# Changes to a minibinder against a YciI family protein

The target was a YciI family protein from Pantoea dispersa.

Target sequence: MLFSITLHYLHSSEELKLHADAHKQWLSQSIRTGNIIFAGPVNDGSGGYILAQYADETELTRSLSADPFVSFGLVETEFRAVTAAICAEPFARQWAAESKAIPINA

Starting binder sequence: VSAEELYREVMRLLRRAEEELEKNPKNVKDPKFRRFIISLVHQALYLYPPLIQDPGVARQLSPEELERIEAEIQAAFRRIRRYFRRR

Backbone model:
Amino acid sequence: MLFSITLHYLHSSEELKLHADAHKQWLSQSIRTGNIIFAGPVNDGSGGYILAQYADETELTRSLSADPFVSFGLVETEFRAVTAAICAEPFARQWAAESKAIPINA
Amino acid sequence: VSAEELYREVMRLLRRAEEELEKNPKNVKDPKFRRFIISLVHQALYLYPPLIQDPGVARQLSPEELERIEAEIQAAFRRIRRYFRRR
């Protein structure tokens, strides 16, 4: 099950900076487990975005509870479960085997 | 890696953080003390995910034990976090 996740910053950049290295460690751990597909800052600076796969919302929430941004209450978490129904072929191959895979023009 | 050893180390770090906060709750405003507590919790948060999410580690525990341990660790995180929200 895919999840579209947004972390909304609730605190100053100084407070977030205290946890930035540990947050990156959590991201790395979650990528290595095959859960996080990608993560990056929202362009307007309001937070971070994560595309991830978990078995269900309980597994997602459990993983998020190990992120220091969440554990220290520095972000508000918003997420939605998403079905990857139609995907570019390279994405479908890796993360959405049951999707309609569309070849990219060469 | 032993699930028992990971659990003990996570709880040791969190209990140490709670004990220091309980002794001197207003010290959370002091930058050195704040960083010290944050460091303890970061170490615990680093060790915690294999305990609940790594099949090789988590299967060393019964589902009942895993649920109990998760509840205990989460409660500790919540108690510590309250000090950082208060003035």
């Amino acid at each position: 099950m895919l999840f579209s996740i947004t972390l909304h910053y609730l605190h100053s950049s100084e407070e977030l900076k205290l946890h930035a290295d540990a947050h990156k460690q959590w991201l790395s751990q979650s990528i290595r487990t095959g859960n996080i597909i990608f993560a990056g800052p929202v362009n307007d600076g309001s937070g971070g975005y994560i595309l991830a796969q978990y078995a269900d919302e309980t597994e997602l929430t459990r993983s998020l509870s190990a992120d220091p941004f969440v554990s220290f209450g520095l972000v508000e978490t918003e997420f939605r479960a998403v079905t990857a129904a139609i995907c570019a072929e390279p994405f479908a191959r890796q993360w959405a085997a049951e999707s309609k895979a569309i070849p990219i023009n060469a | 890696v032993s699930a028992e050893e990971l659990y003990r180390e996570v709880m040791r770090l969190l209990r140490r953080a709670e004990e220091e906060l309980e002794k001197n709750p207003k010290n959370v405003k002091d930058p050195k003390f704040r960083r010290f507590i944050i460091s303890l919790v970061h170490q615990a948060l680093y060790l915690y995910p294999p305990l609940i999410q790594d099949p090789g580690v988590a299967r060393q525990l019964s589902p009942e034990e895993l649920e109990r341990i998760e509840a205990e660790i989460q409660a500790a995180f919540r108690r510590i976090r309250r000090y950082f929200r208060r003035r």

All structures and outcomes here were predicted by a structural model and have not been verified by experiment.

## 1. Binder Pro49 and Ile69

Predicted affinity with glutamine in place of Pro49 and valine in place of Ile69 stood far above that of the starting design. Proline had only grazed the target, whereas Gln49 lay against target Trp26, Gln29 and Ala66 and hydrogen-bonded to the target's Gln29, Ser30 and Trp26 backbone. Binder Gln53 gained hydrogen bonds too, while position 69 made no lasting contact. The changes were not tested separately, and both were kept.

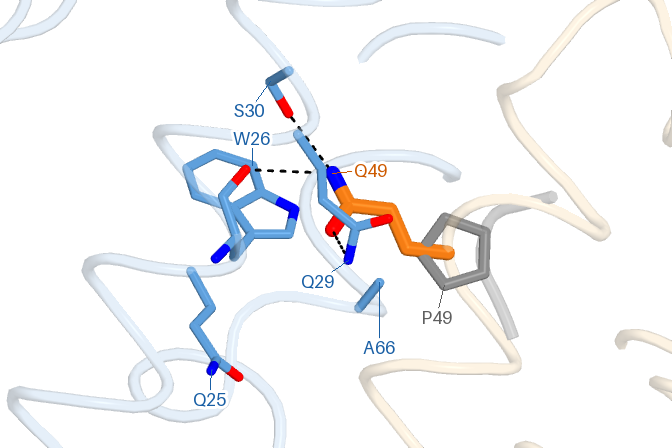
Glutamine (orange) in place of Pro49 (gray), with target Trp26, Gln29, Ser30 and Ala66 in blue. The close-ups each come from a single predicted structure, whose polar contacts are dashed; the text follows the consensus of the predictions, so the two can differ.

## 2. Binder Ile52 and Leu66

For lysine in place of Ile52 and tyrosine in place of Leu66, the model expected binding to fall sharply. Both positions still touched target Arg62, but lysine brought a positive charge close to it, probably causing repulsion. Hydrogen bonds to target Gln29 and Ser30 were also lost. Neither change was kept.

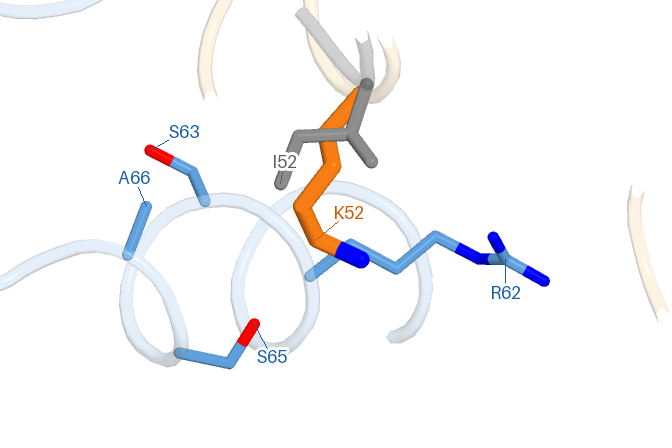
Lysine in place of Ile52, with target Arg62 and Ser63.

## 3. Binder Arg34 and Ile52

With tyrosine in place of both Arg34 and Ile52, predicted affinity was lower. Position 34 traded its salt bridge to target Glu15 for a hydrogen bond and reached target Leu18. Tyr52 met target Arg62 as isoleucine had, but binder Leu66 lost that contact, perhaps through crowding. The pair was dropped.

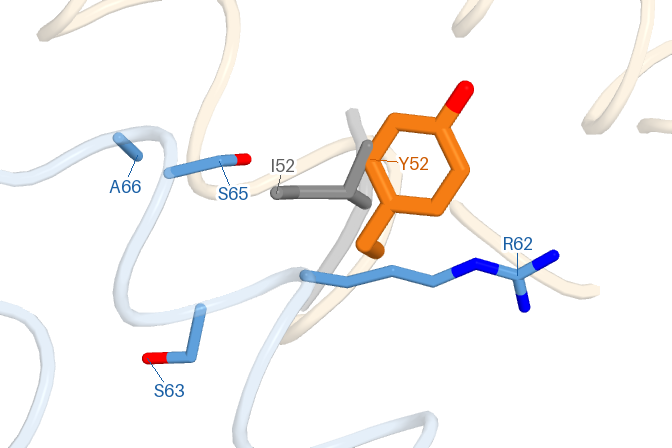
Tyrosine in place of Ile52, with target Arg62 and Ser63.

## 4. Binder His42 and Glu70

Computed affinity with glutamine in place of both His42 and Glu70 stood far below that of the best design so far. Gln42 hydrogen-bonded to target His19 and the target's Leu18 backbone, but lacked the ring's packing against that histidine. Neutral Gln70 reduced the salt bridge with target Arg62 to a hydrogen bond. Either loss could have mattered, and both changes were discarded.

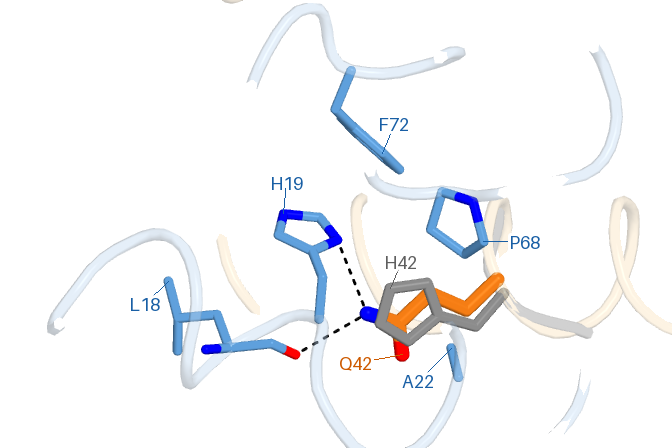
Glutamine in place of His42, with target Leu18, His19 and Ala22.

## 5. Binder Leu45 and Glu70

For isoleucine in place of Leu45 and aspartate in place of Glu70, binding was expected to fall steeply. Asp70 preserved the salt bridge to target Arg62. Isoleucine, which branches closer to the backbone, no longer reached target Ser71, and binder Tyr46 and Gln49 lost hydrogen bonds to target Gln29. The helix may have sat less snugly. Neither change was retained.

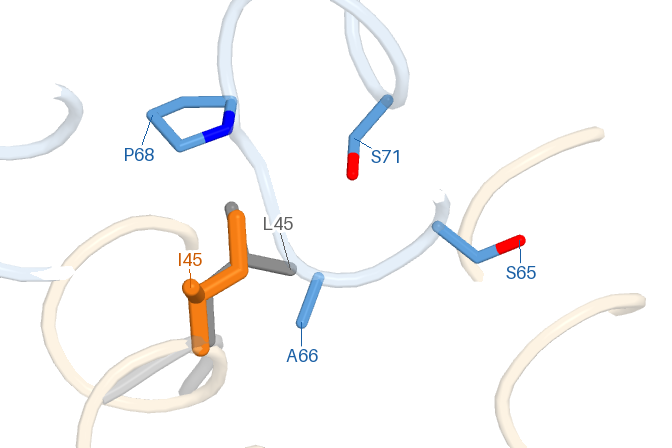
Isoleucine in place of Leu45, with target Ala66, Pro68 and Ser71.

## 6. Binder Ile38 and Leu66

With leucine in place of Ile38 and phenylalanine in place of Leu66, modelled affinity was about the same. Both hydrophobic replacements preserved their predecessors' contacts. Leu38 also reached target Leu18, while binder Leu45 slipped off target Ser71. The changes were not carried forward.

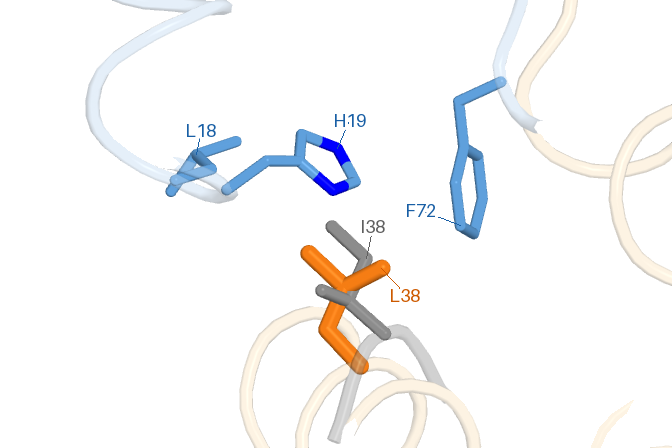
Leucine in place of Ile38, with target Leu18, His19 and Phe72.

## 7. Binder Tyr48 and Gln49

Predicted affinity with phenylalanine in place of Tyr48 and asparagine in place of Gln49 stood below that of the best design so far. Phe48 still rested on target Ala66. Asparagine, a carbon shorter than glutamine, apparently could not reach target Trp26 or Ser30, and binder Gln53 lost its hydrogen bonds to target Ser30, Thr33 and Asn35. The pair was set aside.

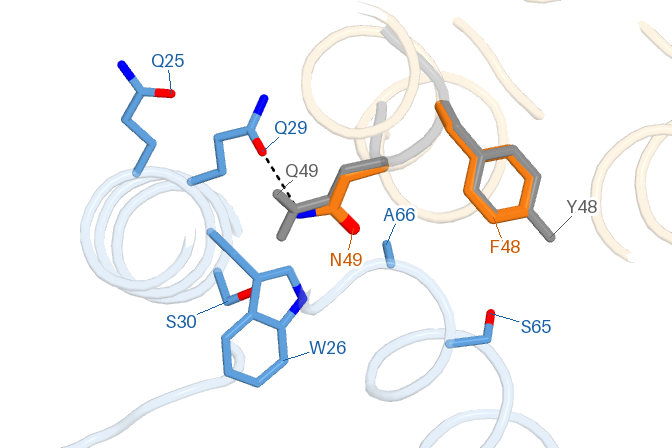
Asparagine in place of Gln49 and phenylalanine in place of Tyr48, with target Trp26, Gln29, Ser30 and Ala66.

## 8. Binder Arg34 and Phe77

For phenylalanine in place of Arg34 and methionine in place of Phe77, the model expected binding to rise. Phe34 gave up the salt bridge to target Glu15 and only brushed target Leu18. Flexible Met77 settled against target Ser71 and Phe72, where the old ring had made no stable contact. Binder His42 gained packing with target Pro68 and Phe72, which may have helped offset contacts lost elsewhere. Both changes were kept, their separate effects unknown.

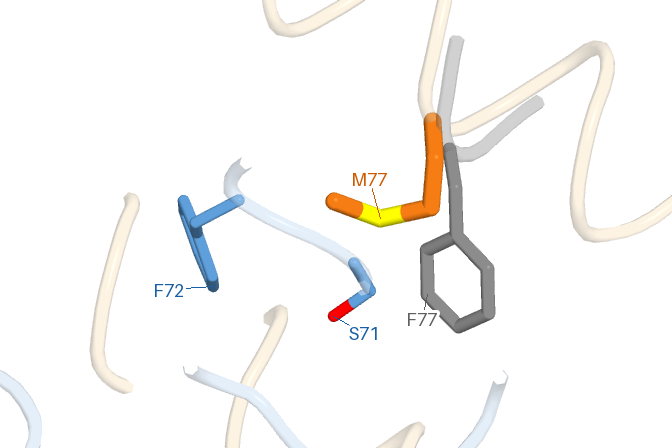
Methionine in place of Phe77, with target Ser71 and Phe72.

## 9. Binder Gln49 and Gln53

With valine in place of Gln49 and glycine in place of Gln53, computed affinity was lower. Neither replacement can form side-chain hydrogen bonds, so those to the target's Trp26 backbone, Ser30, Thr33, Asn35 and Ser63 disappeared, which probably explained the decline. Both glutamines stayed.

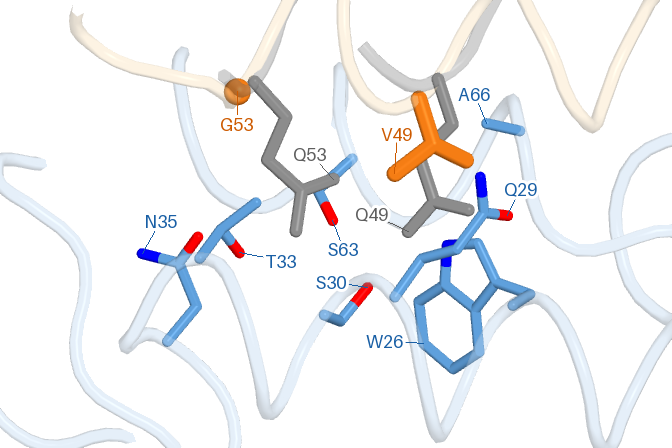
Valine in place of Gln49 and glycine in place of Gln53, with target Trp26, Ser30, Thr33 and Asn35.

## 10. Binder Ile52 and Leu66

Modelled affinity with tyrosine in place of both Ile52 and Leu66 stood far below that of the best design so far. Tyr52 stayed against target Arg62, while Tyr66 lost leucine's faint contact with it. The rings may have fitted poorly together, but the contacts did not explain so large a drop. Neither was kept.

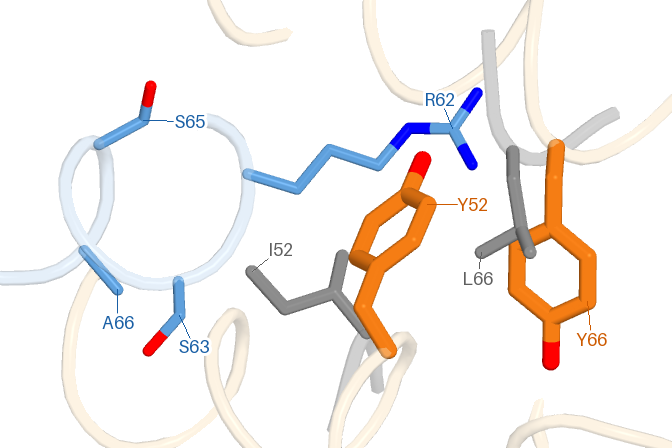
Tyrosines in place of Ile52 and Leu66, with target Arg62 and Ser63.

## 11. Binder His42 and Glu70

For lysine in place of His42 and alanine in place of Glu70, binding was expected to fall greatly. The model could not place this binder reliably, so its contacts were unknown. Lysine's charge may have suited the largely nonpolar patch at target Ala22, Pro68 and Phe72 poorly, and alanine could form no salt bridge. Both were discarded.

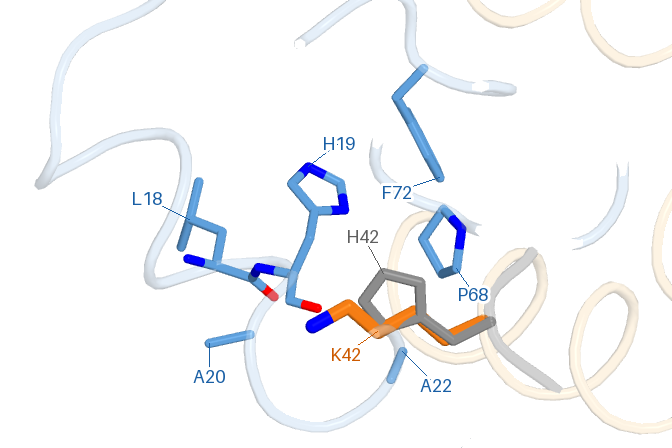
Lysine in place of His42, laid onto the earlier design's pose, with target His19, Ala22, Pro68 and Phe72.

## 12. Binder Lys26 and Pro50

With aspartate in place of Lys26 and leucine in place of Pro50, predicted affinity was higher. Neither old residue had steadily touched the target, nor did binder Asp26, but Leu50 leaned against target Gln29. Added packing, a more regular helix without proline, or the altered charge could each have contributed. Both changes were carried forward.

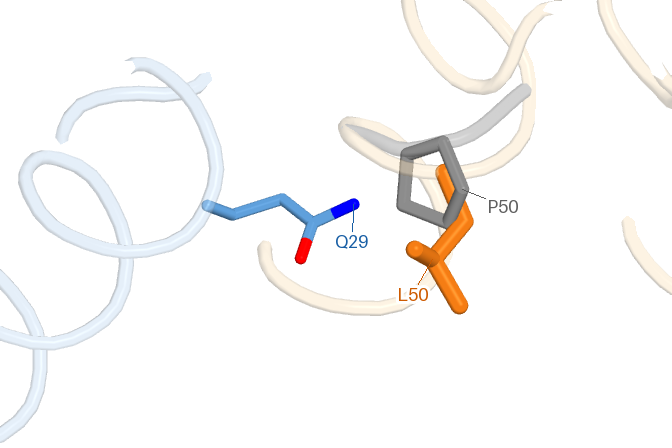
Leucine in place of Pro50, with target Gln29.

## 13. Binder Ile38 and His42

Computed affinity with phenylalanine in place of both Ile38 and His42 stood far below that of the best design so far. Phe42 kept histidine's packing partners but could not hydrogen-bond to target His19, and Phe38 lost target Leu18. Binder Phe84 also left target Phe72, and binder Arg87 lost its salt bridge to target Glu15. The pair was dropped.

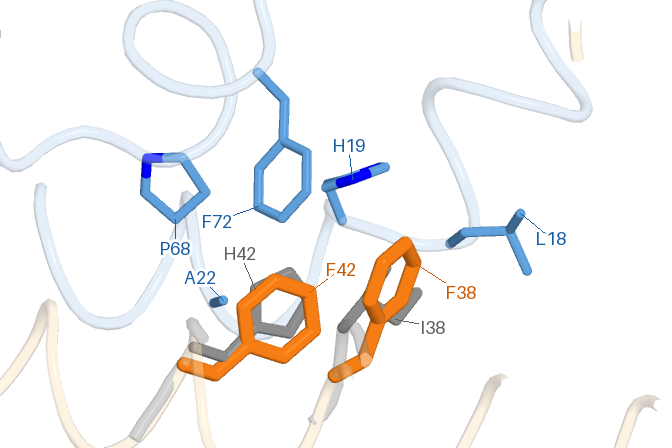
Phenylalanines in place of His42 and Ile38, with target Leu18, His19 and Phe72.

## 14. Binder Ile38 and Leu45

For phenylalanine in place of Ile38 and asparagine in place of Leu45, the model expected binding to fall. Phe38 kept isoleucine's contacts, and polar Asn45 hydrogen-bonded to target Ser71. However, target Phe72 lost contact with binder positions 42, 45, 77 and 84, which probably outweighed the new bond. Neither change was retained.

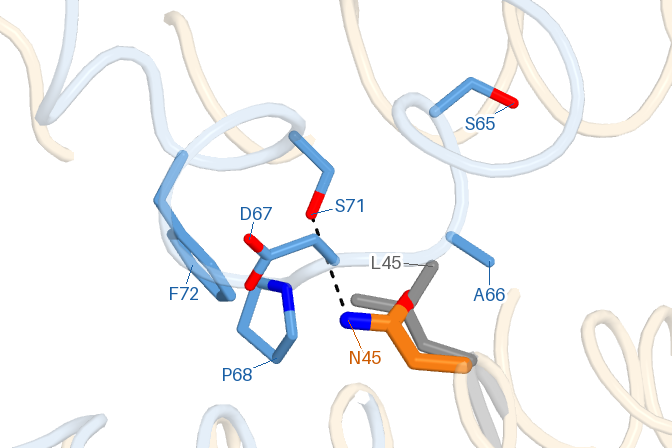
Asparagine in place of Leu45, with target Pro68, Ser71 and Phe72.

## 15. Binder Ile38 and Glu70

With phenylalanine in place of Ile38 and alanine in place of Glu70, modelled affinity was essentially unchanged. Phe38 held the same partners, and Ala70 touched target Arg62 without a salt bridge. Neither was kept, but their tolerance suggested that the losses in designs 4, 5, 11, 13 and 14 arose mainly at positions 42 and 45.

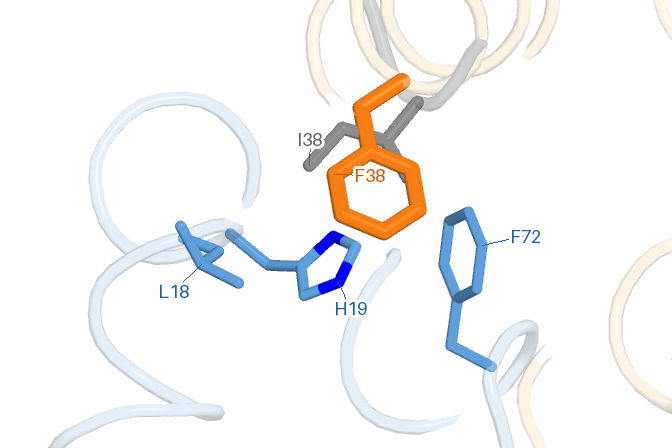
Phenylalanine in place of Ile38, with target Leu18, His19 and Phe72.

## 16. Binder Tyr46 and Gln53

Predicted affinity with phenylalanine in place of Tyr46 and glutamate in place of Gln53 stood roughly level with that of the best design so far. The ring met target Gln25 without its hydroxyl. Glutamate, shaped like glutamine, kept hydrogen bonds to target Ser30 and Ser63, though not to target Asn35. The pair was not adopted.

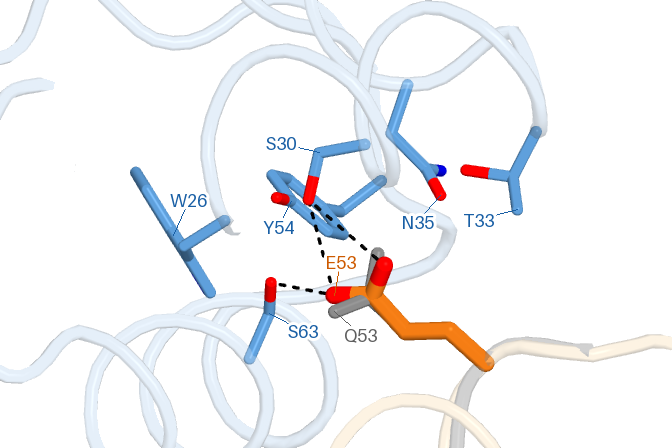
Glutamate in place of Gln53, with target Ser30, Asn35 and Ser63.

## 17. Binder Tyr48 and Ser62

For phenylalanine in place of Tyr48 and threonine in place of Ser62, binding was expected to hold. Phe48 lost the hydrogen bond to target Ser65 but still lay against it and target Ala66. Binder position 62, in a loop, made no lasting contact either way. This pointed to Asn49 as the likelier problem in design 7. Neither change was kept.

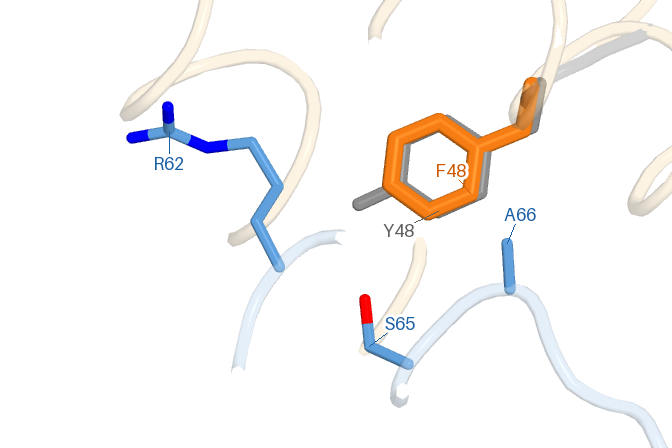
Phenylalanine in place of Tyr48, with target Ser65 and Ala66.

## 18. Binder Val41 and Met77

With threonine in place of Val41 and leucine in place of Met77, computed affinity was lower. Thr41 set a more polar side chain against target Phe72, while Leu77 lost that ring and only skimmed target Ser71. Both plausibly weakened the hydrophobic packing there, and both were discarded.

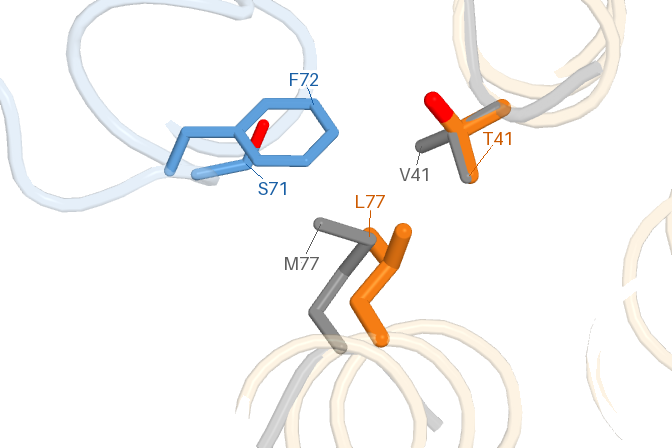
Leucine in place of Met77 and threonine in place of Val41, with target Ser71 and Phe72.

## 19. Binder Leu50 and Gln74

Modelled affinity with isoleucine in place of Leu50 and arginine in place of Gln74 stood about level with that of the best design so far. Ile50 loosened the contact with target Gln29, while Arg74 exchanged a glancing touch on target Ser65 for a hydrogen bond to the target's Thr61 backbone. These effects may have been small or cancelled out. Neither change was adopted.

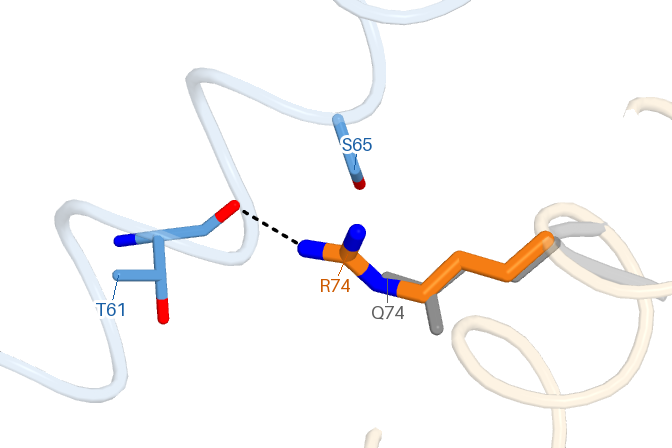
Arginine in place of Gln74, with target Thr61 and Ser65.

## The final design and what the target favored

Design 12 was the best overall, with predicted binding far stronger than at the start. It carried the new residues Asp26, Phe34, Gln49, Leu50, Val69 and Met77.

Final binder sequence: VSAEELYREVMRLLRRAEEELEKNPDNVKDPKFFRFIISLVHQALYLYQLLIQDPGVARQLSPEELERVEAEIQAAMRRIRRYFRRR

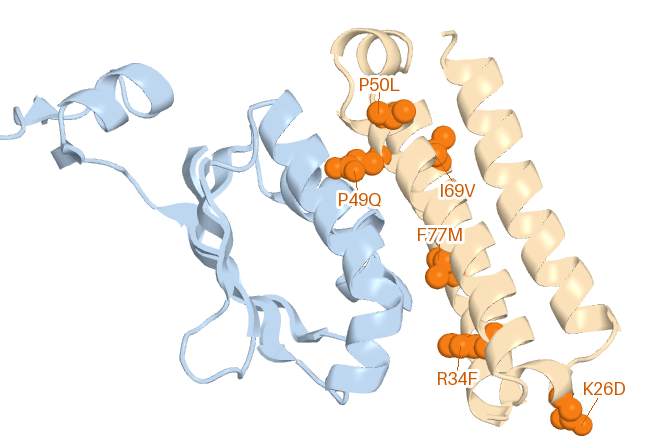
The final complex, with the target pale blue, the binder pale orange and side chains that differ from the start as orange spheres.

The predictions favored hydrophobic packing around target Phe72, supplied by binder Ile38, Val41, Leu45, Met77 and Phe84. Beside these they favored histidine at 42, probably because it could both pack and hydrogen-bond to target His19. The polar patch around target Ser30 was best served by long hydrogen-bonding side chains: glutamine at 49, and glutamine or glutamate at 53. Facing target Arg62, binder Ile52 remained the preferred choice.

Other hydrophobic residues were tolerated at 38, while the hydroxyls at 46 and 48 and the salt bridges from 34 and 70 appeared dispensable. Although changes were always made in pairs, the predictions argued against replacing His42 or Leu45, shortening Gln49, making the cluster around target Phe72 more polar, or using lysine at 52 or tyrosine at 52 or 66.